The starting design was a 93-residue helical minibinder, lying with its second and third helices against the helices of its target, prefoldin subunit alpha from Methanomicrobiales. All structures and outcomes here were computed, and no affinity measurement supports them.

Target sequence: MVSNLDNVDPREIEMLQQYLNEFGQQAEAYTAQLQILEQRRIESLTAIETIKNIGSQPDNTMLLEIGGGASMKVKALEPDNVFVNIGSNVIVEKTSDESVSYLEDRIIELEALEKKVSETITEIRKQASDVAKKMEDLYKKYQAQSGN

Starting binder sequence: SKVEEMREHLLEVGEKLLEFIEKLLEEADGIAADIIEFYQKQVEVPVEVLEEFDDDEELYKEIEEGFKFLIKQLKSAAERLGMDDFEELEDIL

This is the structural model for those sequences.
Amino acid sequence: MVSNLDNVDPREIEMLQQYLNEFGQQAEAYTAQLQILEQRRIESLTAIETIKNIGSQPDNTMLLEIGGGASMKVKALEPDNVFVNIGSNVIVEKTSDESVSYLEDRIIELEALEKKVSETITEIRKQASDVAKKMEDLYKKYQAQSGN
Amino acid sequence: SKVEEMREHLLEVGEKLLEFIEKLLEEADGIAADIIEFYQKQVEVPVEVLEEFDDDEELYKEIEEGFKFLIKQLKSAAERLGMDDFEELEDIL
Repeated sequence: MVSNLDNVDPREIEMLQQYLNEFGQQAEAYTAQLQILEQRRIESLTAIETIKNIGSQPDNTMLLEIGGGASMKVKALEPDNVFVNIGSNVIVEKTSDESVSYLEDRIIELEALEKKVSETITEIRKQASDVAKKMEDLYKKYQAQSGN
Repeated sequence: SKVEEMREHLLEVGEKLLEFIEKLLEEADGIAADIIEFYQKQVEVPVEVLEEFDDDEELYKEIEEGFKFLIKQLKSAAERLGMDDFEELEDIL
């Protein structure tokens, strides 16, 4: 006689499969969020490099990338005046040094957020693995019951 | 602004999702409770992103999509617990 603790409810297997599908969708959503945060951090790093390169050129010239692998030689009108969007479309004029300091602080904040999102993706994958193991165990019990 | 209004709306959605999750946890035990507690983290992290990073409509749209998926998961969890009240989740977005 098989005890009720060993009986497998097919609805439980179906429920666990639904959780696996949901975890997959959520991992995609967090991955998309992570990619945007990473892009914002790279944009800030590139801005810092551009500000420093302008200051190192004797005639305030640089190559402005305009897309499609094309660049245009430009001249900075006011190389020590940078307009920085500090949020909510508020644009503030800063010196080059102030702008680099602001962007460095923003990069630190982005790195912290990226870490939290990345850790959540890792936790989703761990939960999916745990659910998959439970499904495998339930499926094995289901096969054993049909063999008895 | 329109982007700031979207951000504030998503923060409000996050708060409502956390309130609903607390109700689910009052009824859940075992594996269900463990999974629902994990849904709580799935709300809290995007809420922190919204609080720390403003003026980013592209990012907010991805968070909104994540909340849409989570709402489906919470409705499924409520149904599995025998709860029939989905009104708090209806039209939340």

The binder's second helix ran past target Tyr30 and Lys116, and its third followed the target from Ile36 to Met15. Between them, a binder loop set Phe53 against target Arg40, Arg106 and Leu110. Each trial mutated the reference, the best binder so far, and was compared with it.

Trial 1, F53Y+F69I+R80Y, ranked far lower than the starting design. Besides altering the loop aromatic, it replaced Phe69, which had rested on target Gln25, and Arg80, which had touched target Met15 and hydrogen-bonded to Tyr19. No reliable pose emerged to show which change mattered.

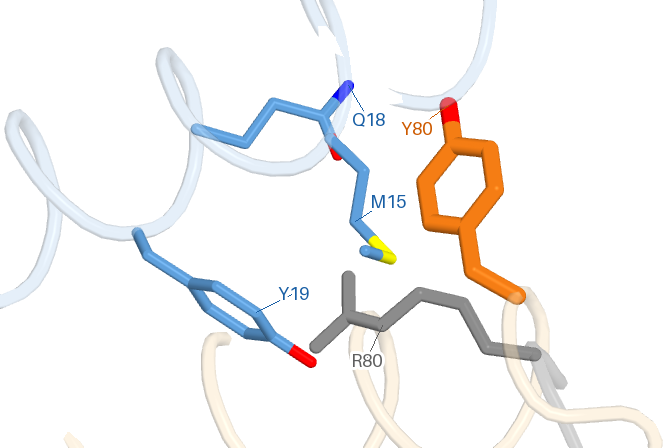
R80Y overlaid on the earlier pose near target Met15, Gln18 and Tyr19, with the old side chain gray, the new orange and target residues blue. Throughout, dashed lines are the polar contacts of just the one model drawn; the description keeps to bonds found in a majority of the models.

In trial 2, E48G+E52D+I63Q was predicted to be severely damaging. Binder Glu48 had formed a salt bridge with target Lys116, Glu52 had sat near the like-charged target Glu109, and Ile63 had touched target Gln33. Glycine cannot keep that bridge and tends to loosen helices, a possible explanation, although the pose was too uncertain to tell.

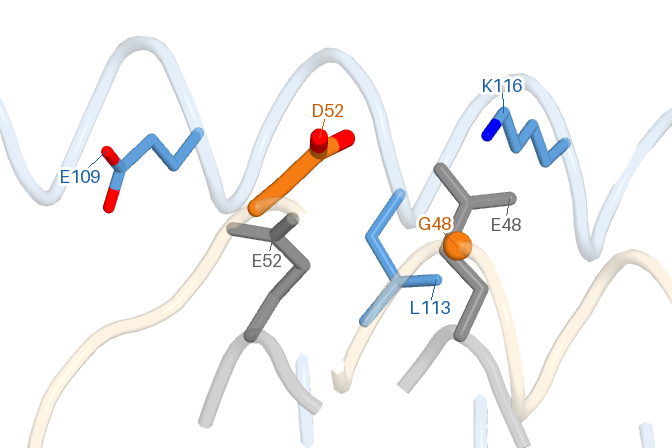
E48G and E52D beside target Glu109, Leu113 and Lys116.

Trial 3 made F69I alone and gave what was expected to be a much weaker binder. A branched side chain replaced the ring lying on target Gln25, and again no dependable pose was found. That one contact hardly explained so large an effect.

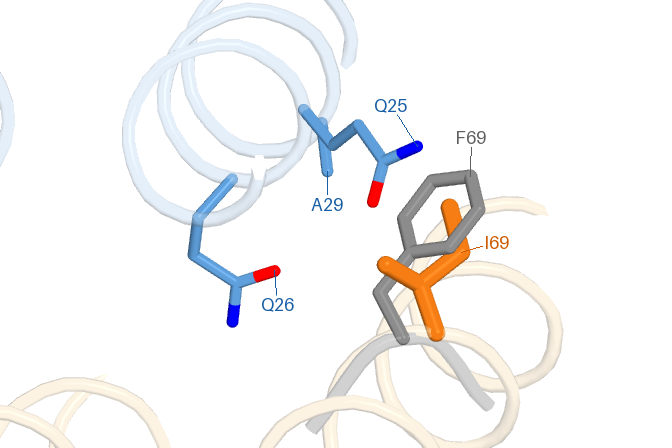
F69I overlaid on the earlier pose near target Gln25, Gln26 and Ala29.

P46N+G66S+S76I, in trial 4, ranked higher and became the reference. Asn46 kept the proline's contact with target Tyr30 and added hydrogen bonds to it and Gln33. Ile76 packed against target Gln18, whereas serine had only grazed Glu22; position 66 still made only light contact. Removing proline and glycine may also have steadied the helices, but no mutation could be credited separately.

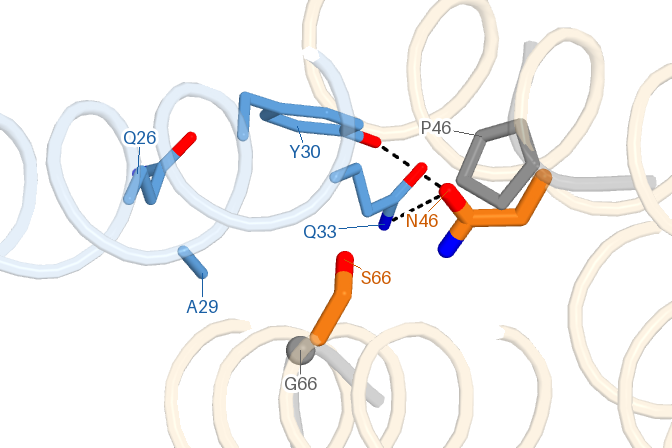
G66S and P46N among target Gln26, Ala29, Tyr30 and Gln33.

Trial 5 introduced D56E+E58I+L59A and ranked far below the new reference. Binder Asp56 and Glu58 had both paired with target Arg40, while Glu58 and Leu59 had covered target Ile36. The binder adopted another pose, with none of the replacements in steady contact, suggesting that this mix of charge and nonpolar packing had helped locate it.

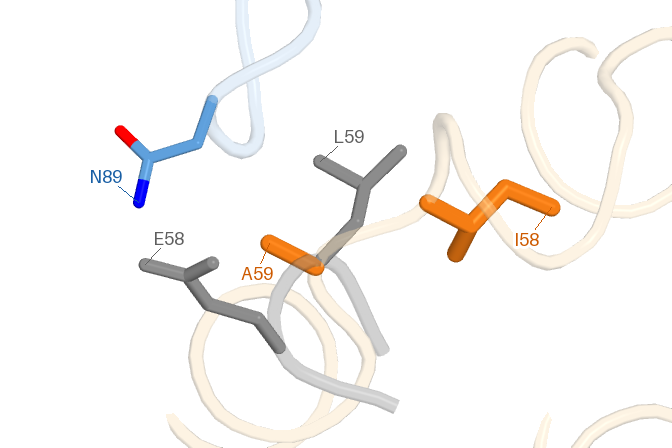
L59A and E58I in superimposed designs, with target Asn89.

For trial 6, E27V+F53N+I76V, the prediction was a much weaker binder. Position 27 had no lasting target contact either way. Binder Phe53 had lain among target Leu37, Arg40, Arg106 and Leu110, and Ile76 on target Gln18; in the changed pose, neither replacement held a contact. Small, polar asparagine was probably a poor match for the leucines.

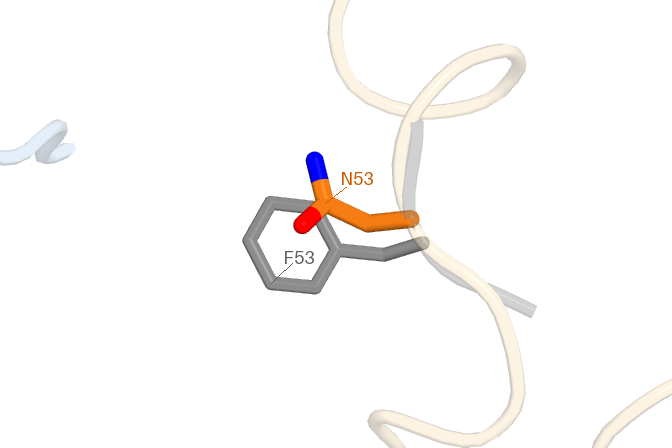
F53N in superimposed designs, with no target residue near enough to draw.

I35F+E48R+D56Q was predicted to be heavily damaging in trial 7. Binder Phe35 gained a contact with target Phe23, but Arg48 put a positive charge beside target Lys116, where a salt bridge had been. Gln56 offered target Arg40 only a hydrogen bond, and binder Glu58 lost its bridge to that arginine too. Poorer charge pairing was the likely cost.

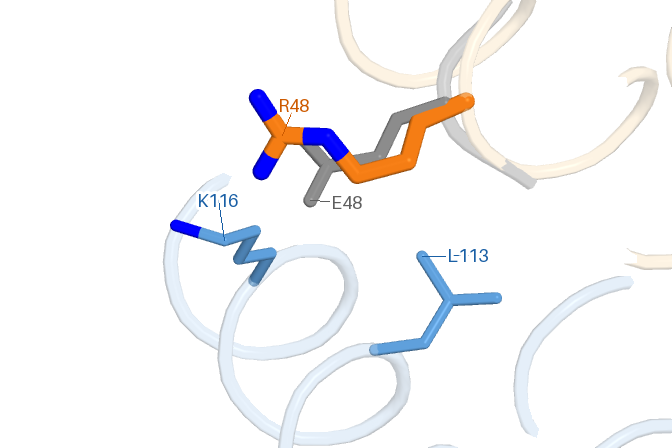
E48R beside target Leu113 and Lys116.

Trial 8, Q73L, was predicted to be advantageous and was carried forward. The glutamine, on the third helix, had touched only target Glu22, whereas leucine also reached Tyr19 and Phe23. This isolated gain suggested that the two aromatic rings favored a nonpolar partner.

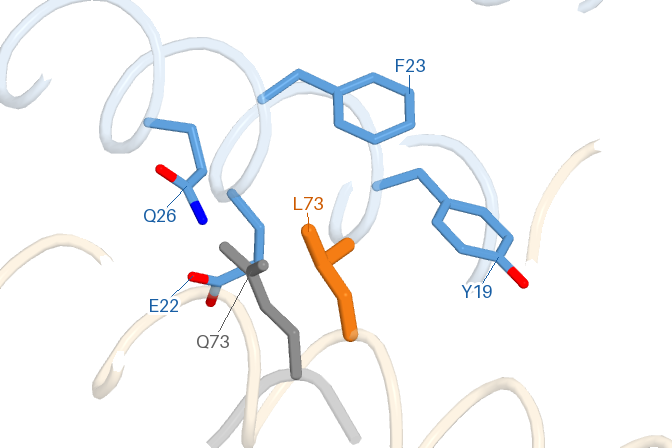
Q73L with target Tyr19, Glu22, Phe23 and Gln26.

With L59I, trial 9 ranked much lower. Leucine had packed against target Gln33 and Ile36, but isoleucine merely brushed Tyr30 in a shifted pose, and binder hydrogen bonds to target Arg106 and Ser88 disappeared. Branching nearer the backbone may have fitted poorly in this particular design.

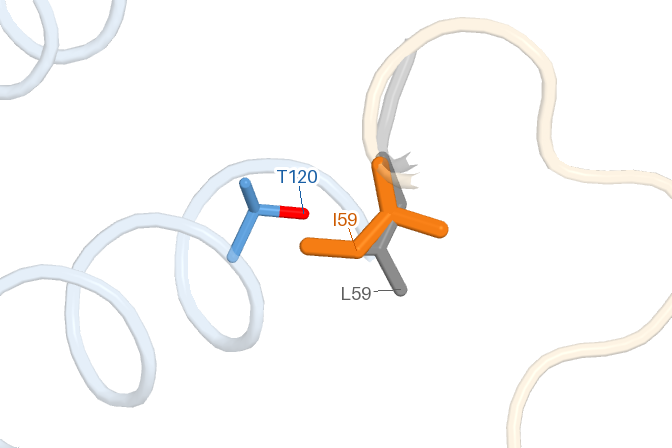
L59I in superimposed designs, with target Thr120.

Trial 10 combined E52K+F53M+F69I, yielding an expected stronger binder and the next reference. Lys52 gave up a salt bridge with target Arg106 but kept the backbone hydrogen bond, and it packed against target Glu109 without the former like-charge repulsion. Flexible Met53 retained target Leu37, Arg40 and Leu110, exchanging Arg106 for Leu113. Ile69 added target Glu22 to its contacts with Gln25 and Gln26. Since F69I alone had ranked far lower in trial 3, its effect apparently depended on the surrounding sequence.

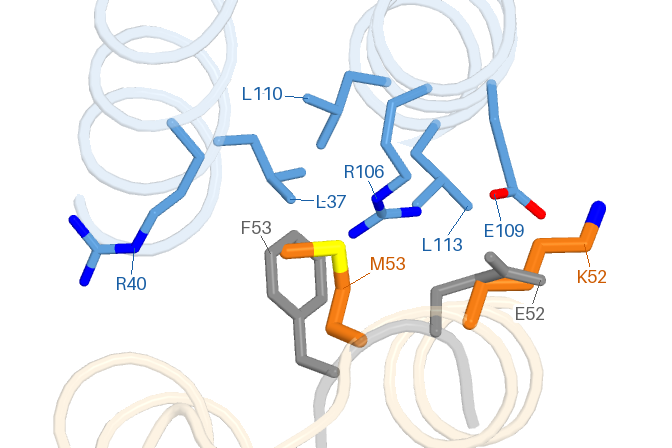
F53M and E52K among target Leu37, Arg40, Arg106, Glu109, Leu110 and Leu113.

In trial 11, E62F ranked level with the reference and was not kept. Phenylalanine preserved the contact with target Ala32, reached Ile36 and made a backbone hydrogen bond to Gln33. Extra contact did not by itself improve the prediction.

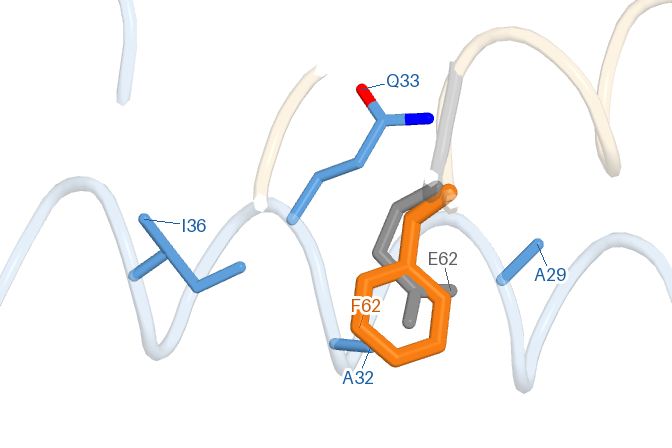
E62F near target Ala29, Ala32, Gln33 and Ile36.

S66L, trial 12, was predicted to be tolerated, without advantage. Binder Ser66 by now hydrogen-bonded to target Gln26 and Tyr30; leucine instead packed against both and Ala29. Nonpolar contact seemingly compensated for the lost bonds, and serine stayed.

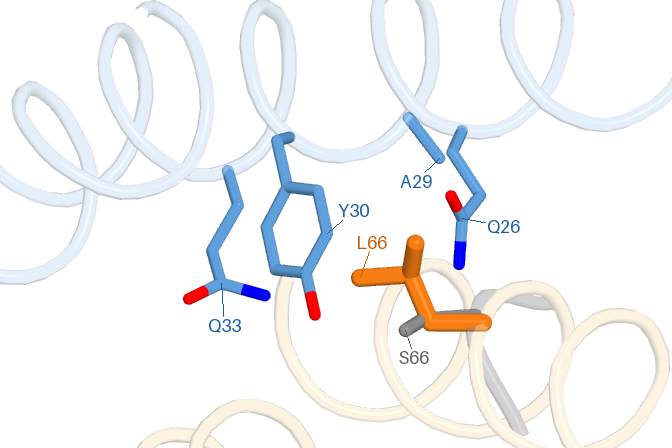
S66L among target Gln26, Ala29, Tyr30 and Gln33.

Trial 13, E4D, left the ranking essentially unchanged. Neither acid, on the binder's first helix, steadily touched the target, and the mutation was dropped.

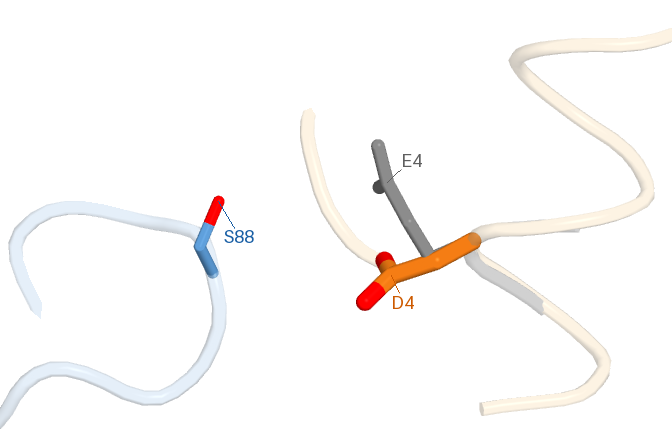
E4D with target Ser88.

D54L was predicted to be neutral in trial 14 and was also set aside. Both side chains rested on target Gly87, and binder Asp55 gained a hydrogen bond to the backbone of target Ser88. This loop position appeared not to need its charge.

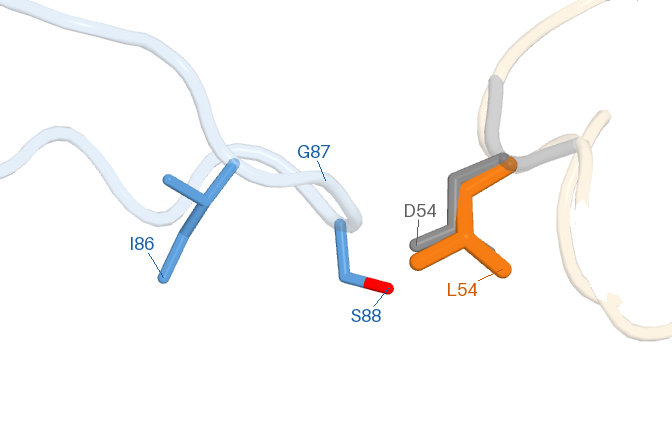
D54L beside target Ile86, Gly87 and Ser88.

Trial 15, S1T+E48D+K52Y, was expected to bind about as well as the reference, which stood. Thr1 only skimmed target Asn89. The shorter Asp48 lost target Leu113 but preserved the bridge to Lys116, while Tyr52 still covered target Glu109 and Leu113, without the bond to Arg106. A positive charge at 52 thus seemed dispensable.

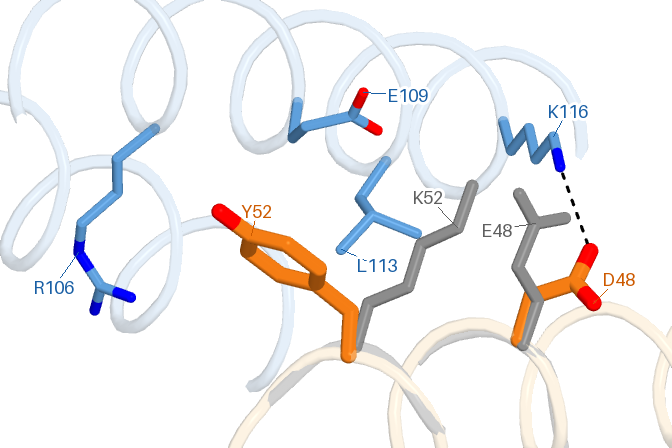
K52Y and E48D near target Arg106, Glu109, Leu113 and Lys116.

In trial 16, L59I+E62D+I69H was predicted to be tolerated but brought no gain. Ile59 held target Gln33 and Ile36 and added Leu37, Asp62 stayed on target Ala32, and His69 hydrogen-bonded to target Glu22 while touching Gln25 and Gln26. The setback from L59I in trial 9 therefore appeared specific to its context.

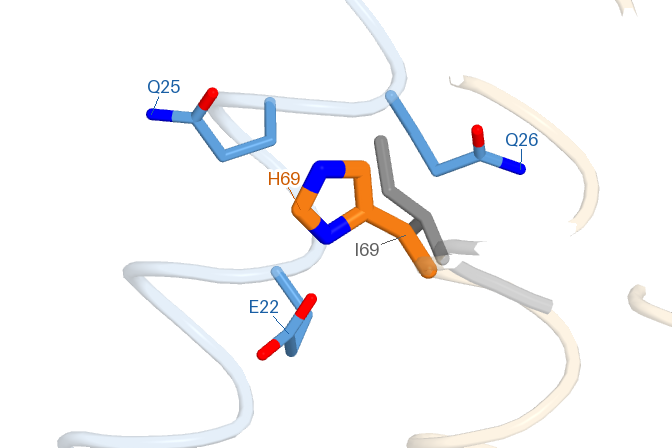
I69H beside target Glu22, Gln25 and Gln26.

N46W ranked lower in trial 17. Like asparagine, tryptophan packed against target Tyr30 and hydrogen-bonded to it. However, binder Gln42 lost target Ile124, binder Ile63 lost target Gln33, and binder Ser66 lost its bond to target Gln26. The bulky ring probably disturbed its neighbors more than new contacts elsewhere could repay.

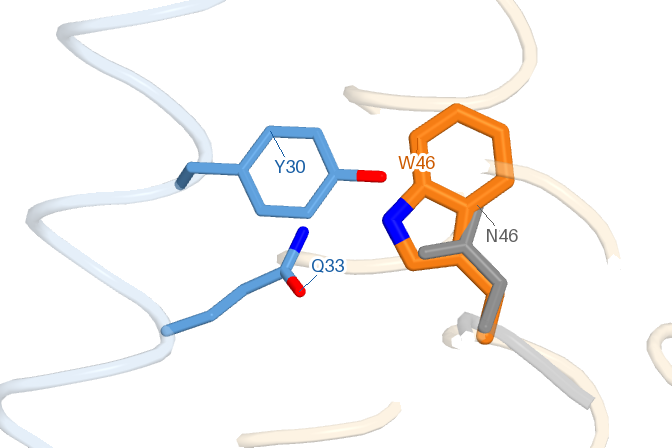
N46W beside target Tyr30 and Gln33.

Trial 18, D54Y+I63T+I76M, ranked about the same as the reference. Tyr54 extended from target Gly87 to Ile86 and hydrogen-bonded to Tyr102 and Arg106. Thr63 largely withdrew from target Gln33, while Met76 kept target Gln18 and Tyr19. Gains and losses may have cancelled.

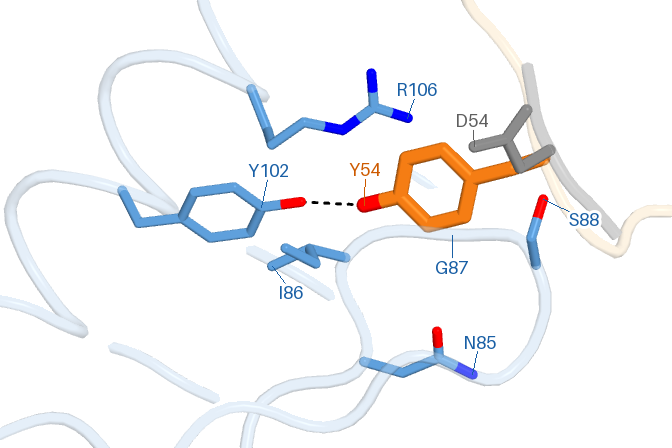
D54Y near target Ile86, Gly87, Tyr102 and Arg106.

The best design overall was therefore that of trial 10, carrying P46N+E52K+F53M+G66S+F69I+Q73L+S76I. It ranked far higher than the start, and its interface was predicted with confidence.

Final binder sequence: SKVEEMREHLLEVGEKLLEFIEKLLEEADGIAADIIEFYQKQVEVNVEVLEKMDDDEELYKEIEESFKILIKLLKIAAERLGMDDFEELEDIL

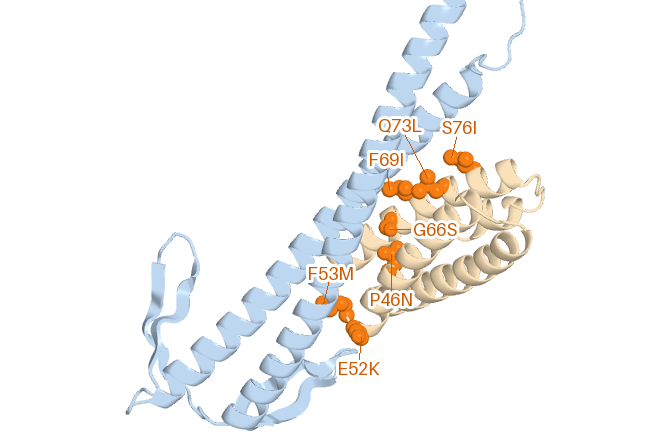
The final complex, with the target pale blue, the binder pale orange and side chains differing from the start as orange spheres.

Overall, the predictions favored nonpolar side chains at several binder positions: leucine at 73 against target Tyr19 and Phe23, isoleucine or methionine at 76 over target Gln18 and Tyr19, methionine at 53 among target Leu37, Leu110 and Leu113, and an aliphatic residue at 59 on target Ile36. Only the gain at 73 was isolated. They also favored acids at binder 48, facing target Lys116, and at 56 and 58, facing target Arg40, with lysine or tyrosine at 52 beside target Glu109. Binder Gln42 and a compact Asn46 supplied hydrogen bonds around target Gln26 and Tyr30, while binder Phe38, never varied, covered target Ile124.

Binder positions 54, 62 and 66 accepted larger side chains without predicted benefit. The changes to avoid were tryptophan at 46 and, judging from combined mutations, loss of the acids' salt bridges, asparagine at 53 or alanine at 59. Isoleucine at 59 or 69 suited only some backgrounds, so even modest substitutions needed judging within the whole design.